The target is precorrin-2 C20-methyltransferase from Archaea.

Target sequence: MKLYCVGCGPGDPELLTVRAVNLIRGAEVIFAPTAREGKPSIALSVVEQYVDKAAKAVSLVFPMVKDRESLKDYWRRNADEIASAVRSGKKVVYLTVGDPALYSTWIYIHRELKKSHPDVEVEIVPGVASMFAIANKAKISLAEGDETVAIVPACYDMERVKRTANACDTVIFLKDGRYFDNVISMLGEAGFPDDASIAIAQDVDSEGEILEMTTLADQRGRKGPTEKYFSIMVAKKKSARQQQQQ

Starting nanobody, numbered sequentially along the chain: QVQLVESGGGLVQAGGSLRLSCAASGRTSSINSMGWFRQAPGKERESVAAISRKINAEHYADSVKGRFTISRDNSKNTVYLQMNSLKPEDTAVYYCAALVVRKGYMVSPTEYWGQGTQVTVSS

Computed backbone of the complex, before any changes:
């Protein structure tokens, strides 16, 4: 009895791995996460051209609520439903956007499967995380030599973020530009110089994907509105000039 | 850009039936899925049902399973919600929604909403 967890990459179907495509094409049941009941899965939308017409696609709810007991009930029920499909002998795939190892709903499913369904064997297929796709589109490196990189998923605890940024050479912010002005100010306090290299990726409904290469100083002089935010920001202590010299 | 227009709402007695329609216009080929949400006075908007445009995927809220059926006619860019065995608790404004997922180096979902149609179920 085997379950495949498949990373779907950042959104472009050409950035799926060959193994991901083969597994999706062969799947009889495909599970994918959704944030609320009745809302279609984004992961299914990314891979839909490869899904067999006869396959059954099932969206599993992972709500964005703070009540931990409610979350655990959803995780357990979702894992039970997946395990039931696997035990029926069907070829089953679980999808996640990007890579399963990073901030994915797979983490919760895997935990519940180990606990309640240890007889279900899992195989995890990696995918291209958006931060790597954006870094390559921007034609920048994330780290070289002994440099360290931090990945920051949320900025509501700015003192924790500041300590992290102070200790690292590159910080990747994954969402929520509500804190844009605070992040820009904090980076200066965390040892990022005025000419520190900043890449900002946004997805604007009418403009598509927008990538801005800039410096900390340029952003400090700009007032970002609170409702506008980046989808991904990469901040490097080294300037573009320093990166070219090495 | 996608525009959504709902129709078919109205007043019905408990136990009765209604059929809602949602016609999509504009860049309809970019729609990945469509669905129905509802909002009763003083309550949060909740999902009712959804259907994928291309693949075998339907979803229903627990409160409507067995009573409501979502269907699609892709040639008309229209989805339908057949509501049977209606209860006073189903009284709400029903909104059509469409999901477009723009593909690229990061996933970018956009939701489009209709203006809503009133459904009132009298006891």
């Amino acid at each position: 009895m085997k379950l495949y967890c498949v990373g779907c990459g950042p959104g472009d179907p050409e950035l799926l791995t060959v193994r991901a495509v083969n597994l999706i094409r062969g799947a009889e049941v495909i599970f994918a996460p959704t944030a609320r009941e009745g809302k279609p899965s984004i992961a299914l939308s990314v891979v839909e051209q490869y899904v067999d017409k006869a396959a059954k696609a099932v969206s599993l709810v992972f709500p964005m609520v703070k009540d931990r007991e409610s979350l655990k009930d959803y995780w357990r029920r979702n894992a039970d439903e997946i395990a039931s499909a696997v035990r029926s002998g069907k070829k089953v795939v679980y999808l996640t956007v990007g890579d399963p190892a990073l901030y994915s709903t797979w983490i919760y499913i895997h935990r519940e499967l180990k606990k309640s369904h240890p007889d279900v064997e899992v195989e995890i297929v990696p995918g291209v995380a958006s931060m790597f796709a954006i870094a390559n589109k921007a034609k920048i490196s994330l780290a070289e030599g002994d440099e360290t990189v931090a990945i920051v998923p949320a900025c509501y605890d700015m003192e924790r973020v500041k300590r992290t940024a102070n200790a690292c050479d590159t910080v990747i912010f994954l969402k929520d530009g509500r804190y844009f002005d605070n992040v820009i100010s904090m980076l200066g306090e965390a040892g990022f110089p005025d000419d520190a290299s900043i890449a900002i990726a946004q997805d604007v409904d009418s403009e598509g994907e927008i990538l801005e290469m800039t410096t900390l100083a340029d952003q400090r002089g700009r007032k970002g509105p609170t409702e506008k935010y980046f989808s991904i920001m990469v901040a490097k202590k080294k300037s573009a000039r320093q990166q070219q010299q090495q | 850009q996608v525009q959504l227009v709902e129709s078919g709402g109205g007043l019905v007695q408990a136990g009765g039936s209604l059929r809602l329609s949602c016609a999509a216009s504009g860049r309809t080929s970019s729609i990945n899925s469509m669905g129905w949400f509802r909002q009763a006075p003083g309550k949060e908007r909740e999902s009712v049902a959804a259907i994928s445009r291309k693949i075998n995927a339907e979803h229903y809220a627990d409160s409507v399973k067995g009573r409501f059926t979502i269907s699609r006619d892709n040639s008309k860019n229209t989805v339908y919600l057949q509501m049977n065995s209606l209860k006073p608790e189903d009284t709400a404004v029903y909104y059509c929604a469409a999901l477009v997922v723009r593909k690229g180096y990061m996933v970018s979902p956009t939701e489009y909403w209709g203006q809503g149609t009133q459904v009132t179920v009298s006891s």

All structures and outcomes here are computed predictions, and none has been tested by experiment.

## Design 1

The CDR3 mutations L99P and R102L together place the nanobody far below the starting design in predicted binding. Originally, L99 rests on target P40, while R102 forms a salt bridge with target D203 and hydrogen bonds to the backbone of V204 and D205. Leucine cannot make these polar contacts, and proline may distort the loop. The variant has no reliable pose, so neither idea can be checked.

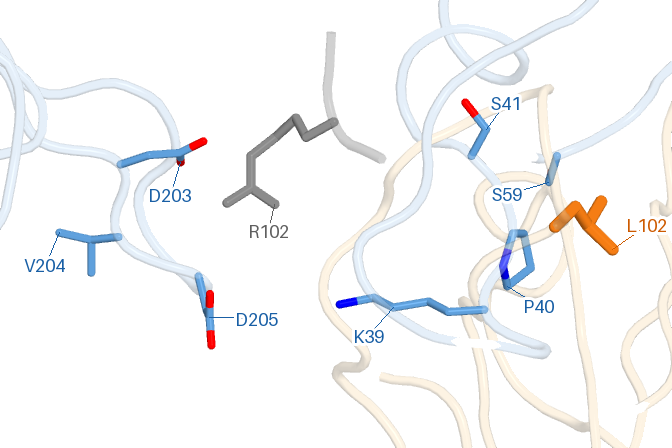
R102L (old side chain gray, new orange) is laid onto the earlier pose, with target residues in blue, including D203, V204 and D205. Each close-up shows one of several predicted models, with close polar atoms joined by dashes; only those that persist from model to model count as bonds in the text.

## Design 2

With R102W alone, predicted binding improves. Tryptophan gives up the salt bridge to target D203 and lies against S206, E207 and G208 instead. Its broad ring probably compensates by covering this loop, so a positive charge appears dispensable here. This design becomes the current lead.

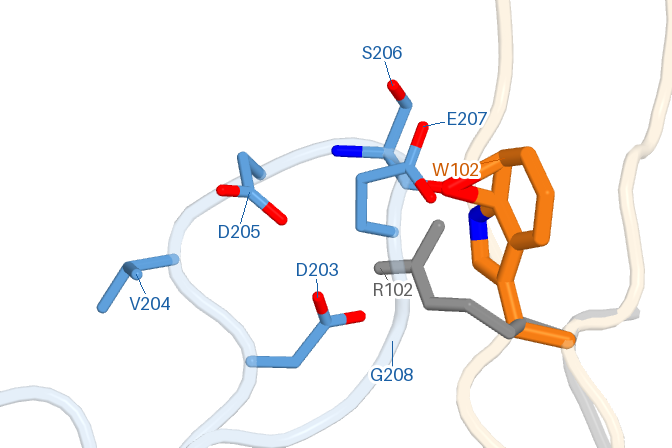
R102W is shown with target residues D203 through G208.

## Design 3

Combining S52Y in CDR2 with W102R and V107P in CDR3 gives an interaction predicted to gain strength over the current lead. Binder S52 has no stable contact, whereas tyrosine reaches target P40 and L44 and hydrogen bonds to the S41 backbone. R102 restores the D203 salt bridge. P107 loses valine's backbone hydrogen bond to target P10 but nestles among P10, G11, I42 and V97.

Since arginine alone fares worse than tryptophan, the gain probably comes from Y52, P107 or both. All three mutations carry forward.

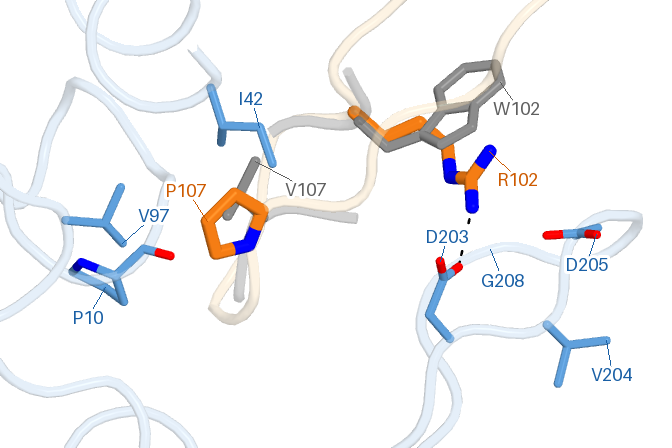
V107P and W102R are shown with target P10, I42, V97, D203 and G208.

## Design 4

Put simply, A57E in CDR2 with Y105K and S108K in CDR3 makes the binder stick much less tightly in the prediction. In the current lead, binder A57 touches the target's own A57, Y105 lies against target L15, A133, I134 and K137, and S108 hydrogen bonds to D203. Three charges replace small or aromatic groups, which may be costly in close quarters, and no dependable pose emerges.

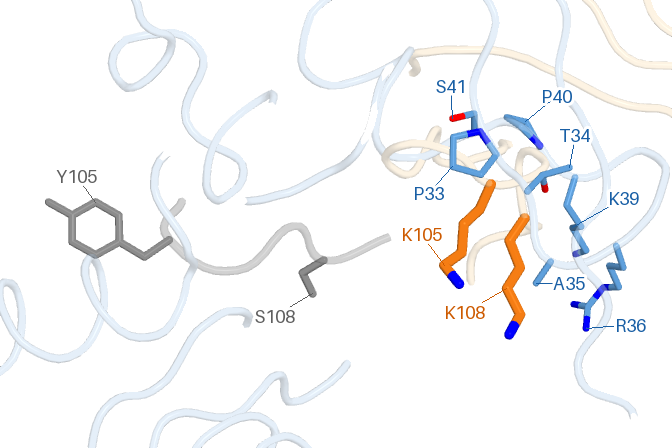
Y105K and S108K are laid onto the earlier pose, with target residues P33 to R36 and K39 to S41.

## Design 5

As for H59S in CDR2 with G104M and P109V in CDR3, the binder is predicted to end up binding far worse. Histidine contacts target E37 and hydrogen bonds to the G38 backbone, but the shorter serine only grazes G38. M104 keeps the backbone hydrogen bond to target D12 and adds contact with E209, and V109 still meets I42. Binder Y105 also loses its contacts with target S130 and I134, so the cost could arise in either loop.

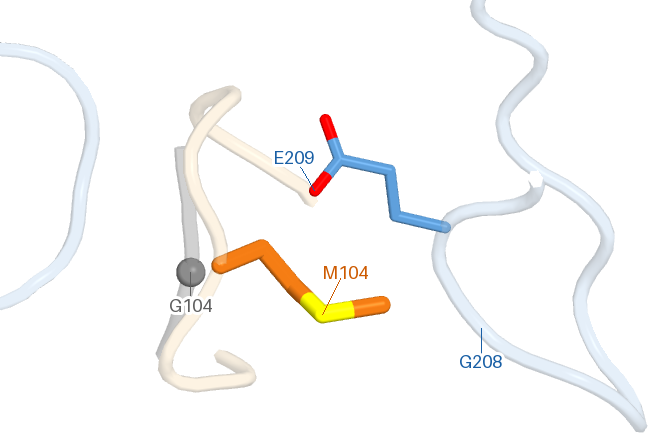
G104M is shown with target G208 and E209.

## Design 6

If N32Y is introduced into CDR1, binding is expected to weaken. Asparagine touches target S45 and hydrogen bonds to E48. Tyrosine trades that bond for ones to the S41 and S45 backbone and leans on L44, S45 and E48. Meanwhile, binder H59 loses contact with target E37, and binder L99 with P40. The bulky ring may be gaining local contacts at its neighbors' expense.

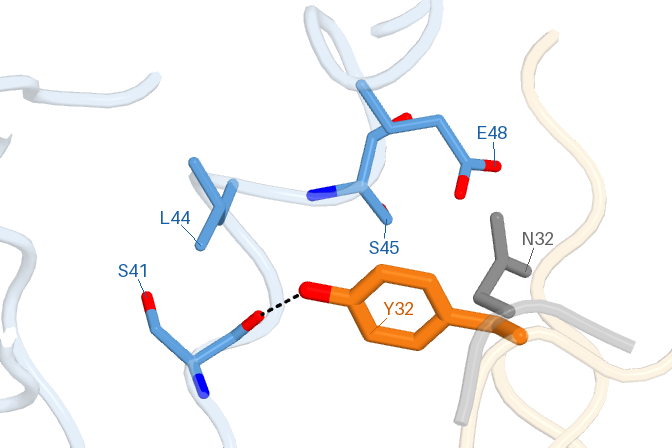
N32Y is shown with target S41, L44, S45 and E48.

## Design 7

The CDR3 mutations V101L, G104R and Y105F put predicted binding far below the current lead. Before the change, V101 touches target S45 and G104 bonds backbone to backbone with D12. Afterward, the binder cannot be placed with confidence. Phenylalanine keeps the ring of Y105, so replacing the tiny, flexible glycine is a plausible culprit, though it is not isolated.

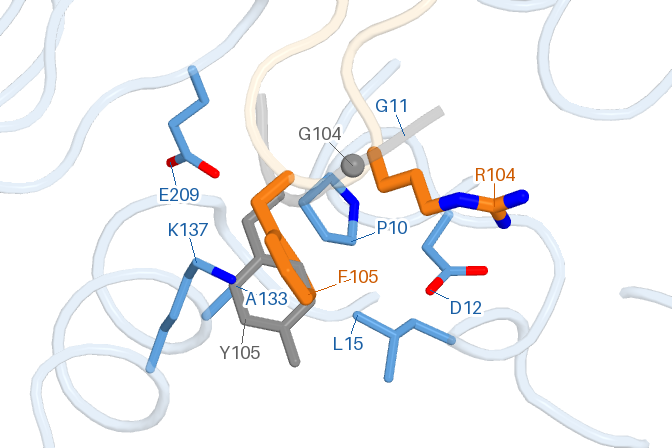
Y105F and G104R are shown with target P10, G11, D12, L15, A133, K137 and E209.

## Design 8

With S33D in CDR1 and G104K and Y105F in CDR3, predicted binding weakens sharply, and the pose is again uncertain. S33D puts a charge where serine touches the nonpolar target P40. Methionine, arginine and lysine at binder position 104 all accompany large losses, suggesting a preference for glycine, but each comes with other mutations. The missing Y105 hydroxyl could matter too.

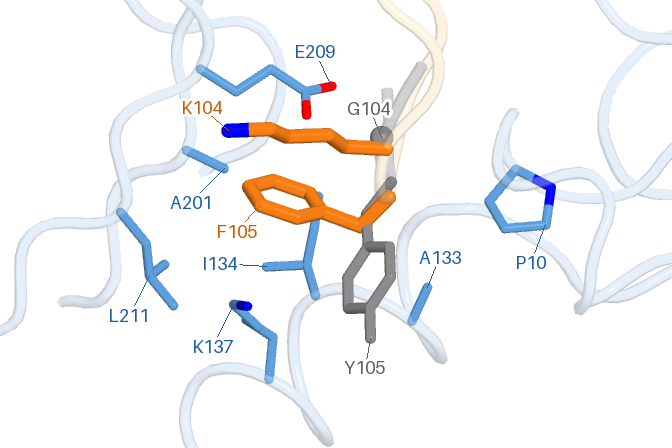
Y105F and G104K are shown with target P10, A133, I134, K137, A201, E209 and L211.

## Design 9

With N32T in CDR1 and P109I in CDR3, the modelled interaction gains greatly in strength over the current lead. Threonine drops the hydrogen bond to target E48 and only brushes P40 and S45. Isoleucine keeps proline's contact with target I42 and extends to P40, while binder F37, S47 and A50 gain contacts with target E37 or G38. Fuller coverage of the nonpolar P40 and I42 patch is a reasonable explanation, although the mutations cannot be credited separately. Both carry forward.

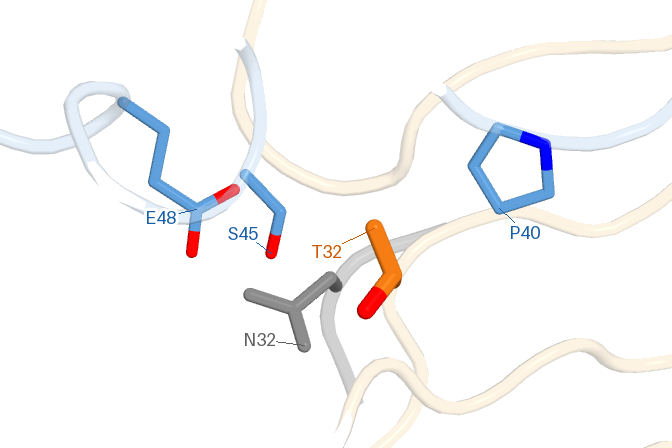
N32T is shown with target P40, S45 and E48.

## Design 10

The reversions Y52S and I109P are predicted to make the binder hold on much less tightly. Serine loses all of tyrosine's contacts, with target P40, L44, S41 and S59. Proline retains target I42 but no longer reaches P40. Two large side chains thus leave P40 at once, which supports the idea that covering it matters.

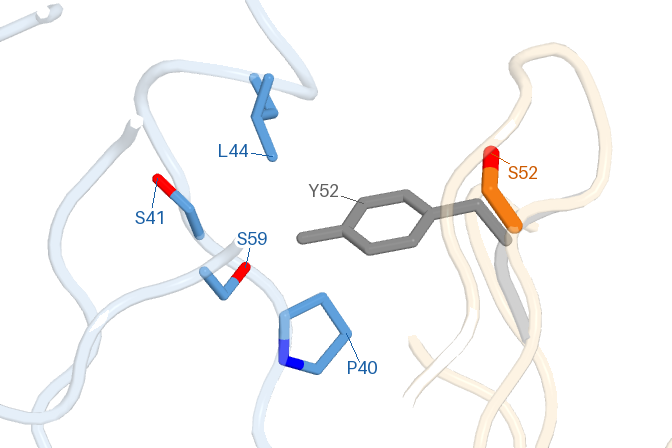
Y52S is shown with target P40, S41, L44 and S59.

## Design 11

The single CDR2 mutation I55Y leaves the binder with far worse predicted binding. Isoleucine fits against target L44, E48 and V51, whereas tyrosine keeps only L44 and shifts toward target A57. Next door, binder N56 loses its hydrogen bonds to the backbone of target A55 and A57, and binder Y52 loses its bond to S59. The ring is probably too large for this site and dislodges CDR2 from the target strand.

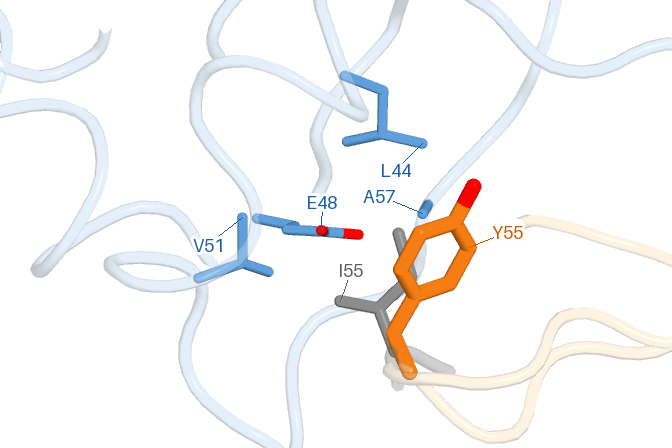
I55Y is shown with target L44, E48, V51 and A57.

## Design 12

If T32S, Y52S and I109V are introduced together, binding is expected to weaken. S32 makes only a glancing contact with target S45, S52 has no lasting partner, and V109 meets I42 without reaching P40. All three side chains shrink away from P40. The loss is milder than in design 10, perhaps because valine substitutes for isoleucine better than proline does, but position 32 differs as well.

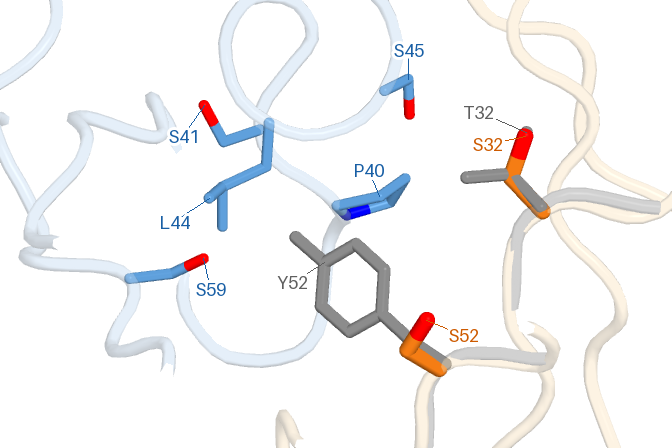
Y52S and T32S are shown with target P40, S41, L44, S45 and S59.

## Design 13

In CDR3, K103R with E111L falls far below the current lead in predicted binding. K103 lies along target P13, S45 and V46, hydrogen bonds to the S45 backbone and pairs with E48. E111 forms a salt bridge with target K39. Arginine keeps the charge but has a broader tip that may fit poorly, and leucine cannot pair with lysine. Without a trustworthy pose, their shares remain unclear.

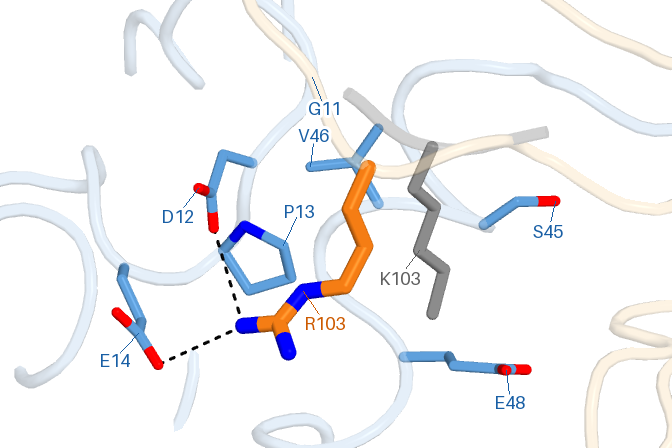
K103R is shown with target G11 to E14, S45, V46 and E48.

## Design 14

With R102M and Y105R in CDR3, predicted binding drops steeply. The binder shifts, leaving M102 just skimming target D12 and P13, and R105 just skimming D12. Gone are the salt bridge to target D203 and the ring's contacts with L15, A133, I134 and K137. Design 2 shows that R102 is replaceable, so suspicion falls on putting a positive charge at position 105, beside target K137, as in design 4. Methionine may also contribute.

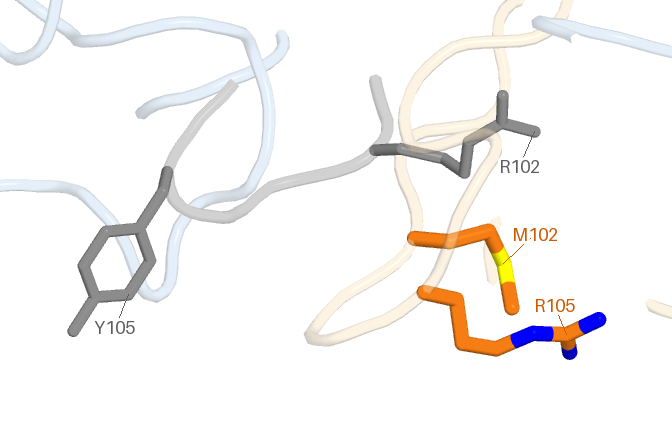
Y105R and R102M are shown with the old binder laid onto the new pose, and no target residue is near enough to draw.

## Design 15

With E111K alone in CDR3, the predicted interaction loses much of its strength. Glutamate pairs with target K39, whereas lysine finds no steady partner. Reversing the charge removes an attraction and probably adds repulsion. The same lost salt bridge may account for part of the result in design 13.

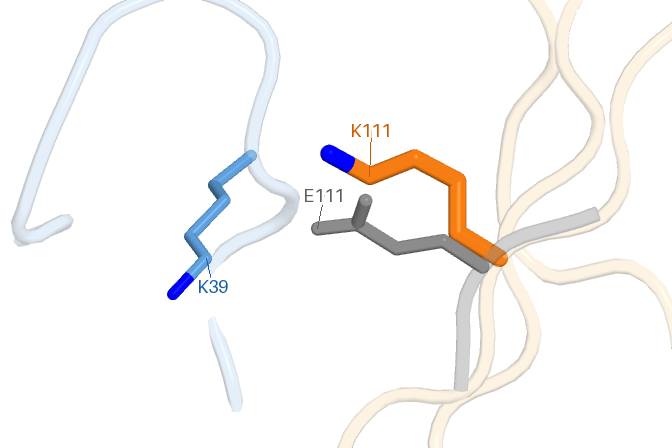
E111K is shown with target K39.

## What the predictions favor

Design 9 is the best overall. It carries N32T, S52Y, V107P and P109I, has a confidently modelled interface, and is predicted to bind far better than the starting nanobody.

Final sequence: QVQLVESGGGLVQAGGSLRLSCAASGRTSSITSMGWFRQAPGKERESVAAIYRKINAEHYADSVKGRFTISRDNSKNTVYLQMNSLKPEDTAVYYCAALVVRKGYMPSITEYWGQGTQVTVSS

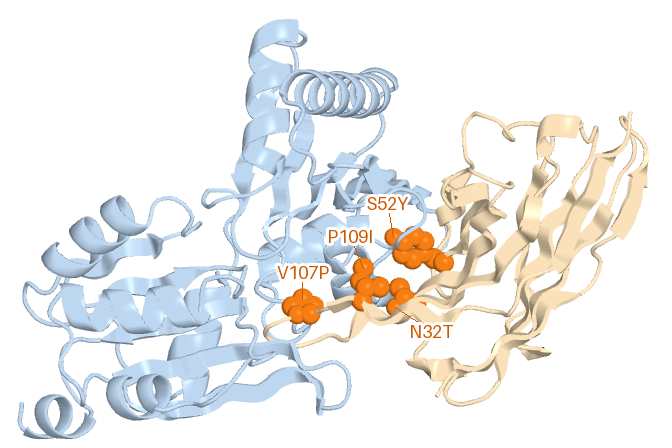
The final complex is shown with the target pale blue, the binder pale orange and side chains that differ from the start as orange spheres.

The predictions favor covering the target's nonpolar P40, I42 and L44 with a large aromatic at binder position 52 and isoleucine at 109, alongside L99, V101 and P107. They also favor an acidic residue at 111 facing target K39, and a branched aliphatic at 55 against L44 and V51, with N56 bonded to the target strand. Position 102 accepts either arginine, paired with target D203, or tryptophan, spread over the adjacent loop.

The CDR3 stretch from K103 through M106 makes extensive contacts: lysine pairs with target E48, glycine bonds to the G11 and D12 backbone, and tyrosine and methionine cover the surface around I134. The predictions favor preserving it, although none of these residues is changed alone.

The clearest things to avoid are tyrosine at 32 or 55 and a positive charge at 111. Combined mutations also argue against shrinking 52 and 109, long side chains at 104 and a positive charge at 105.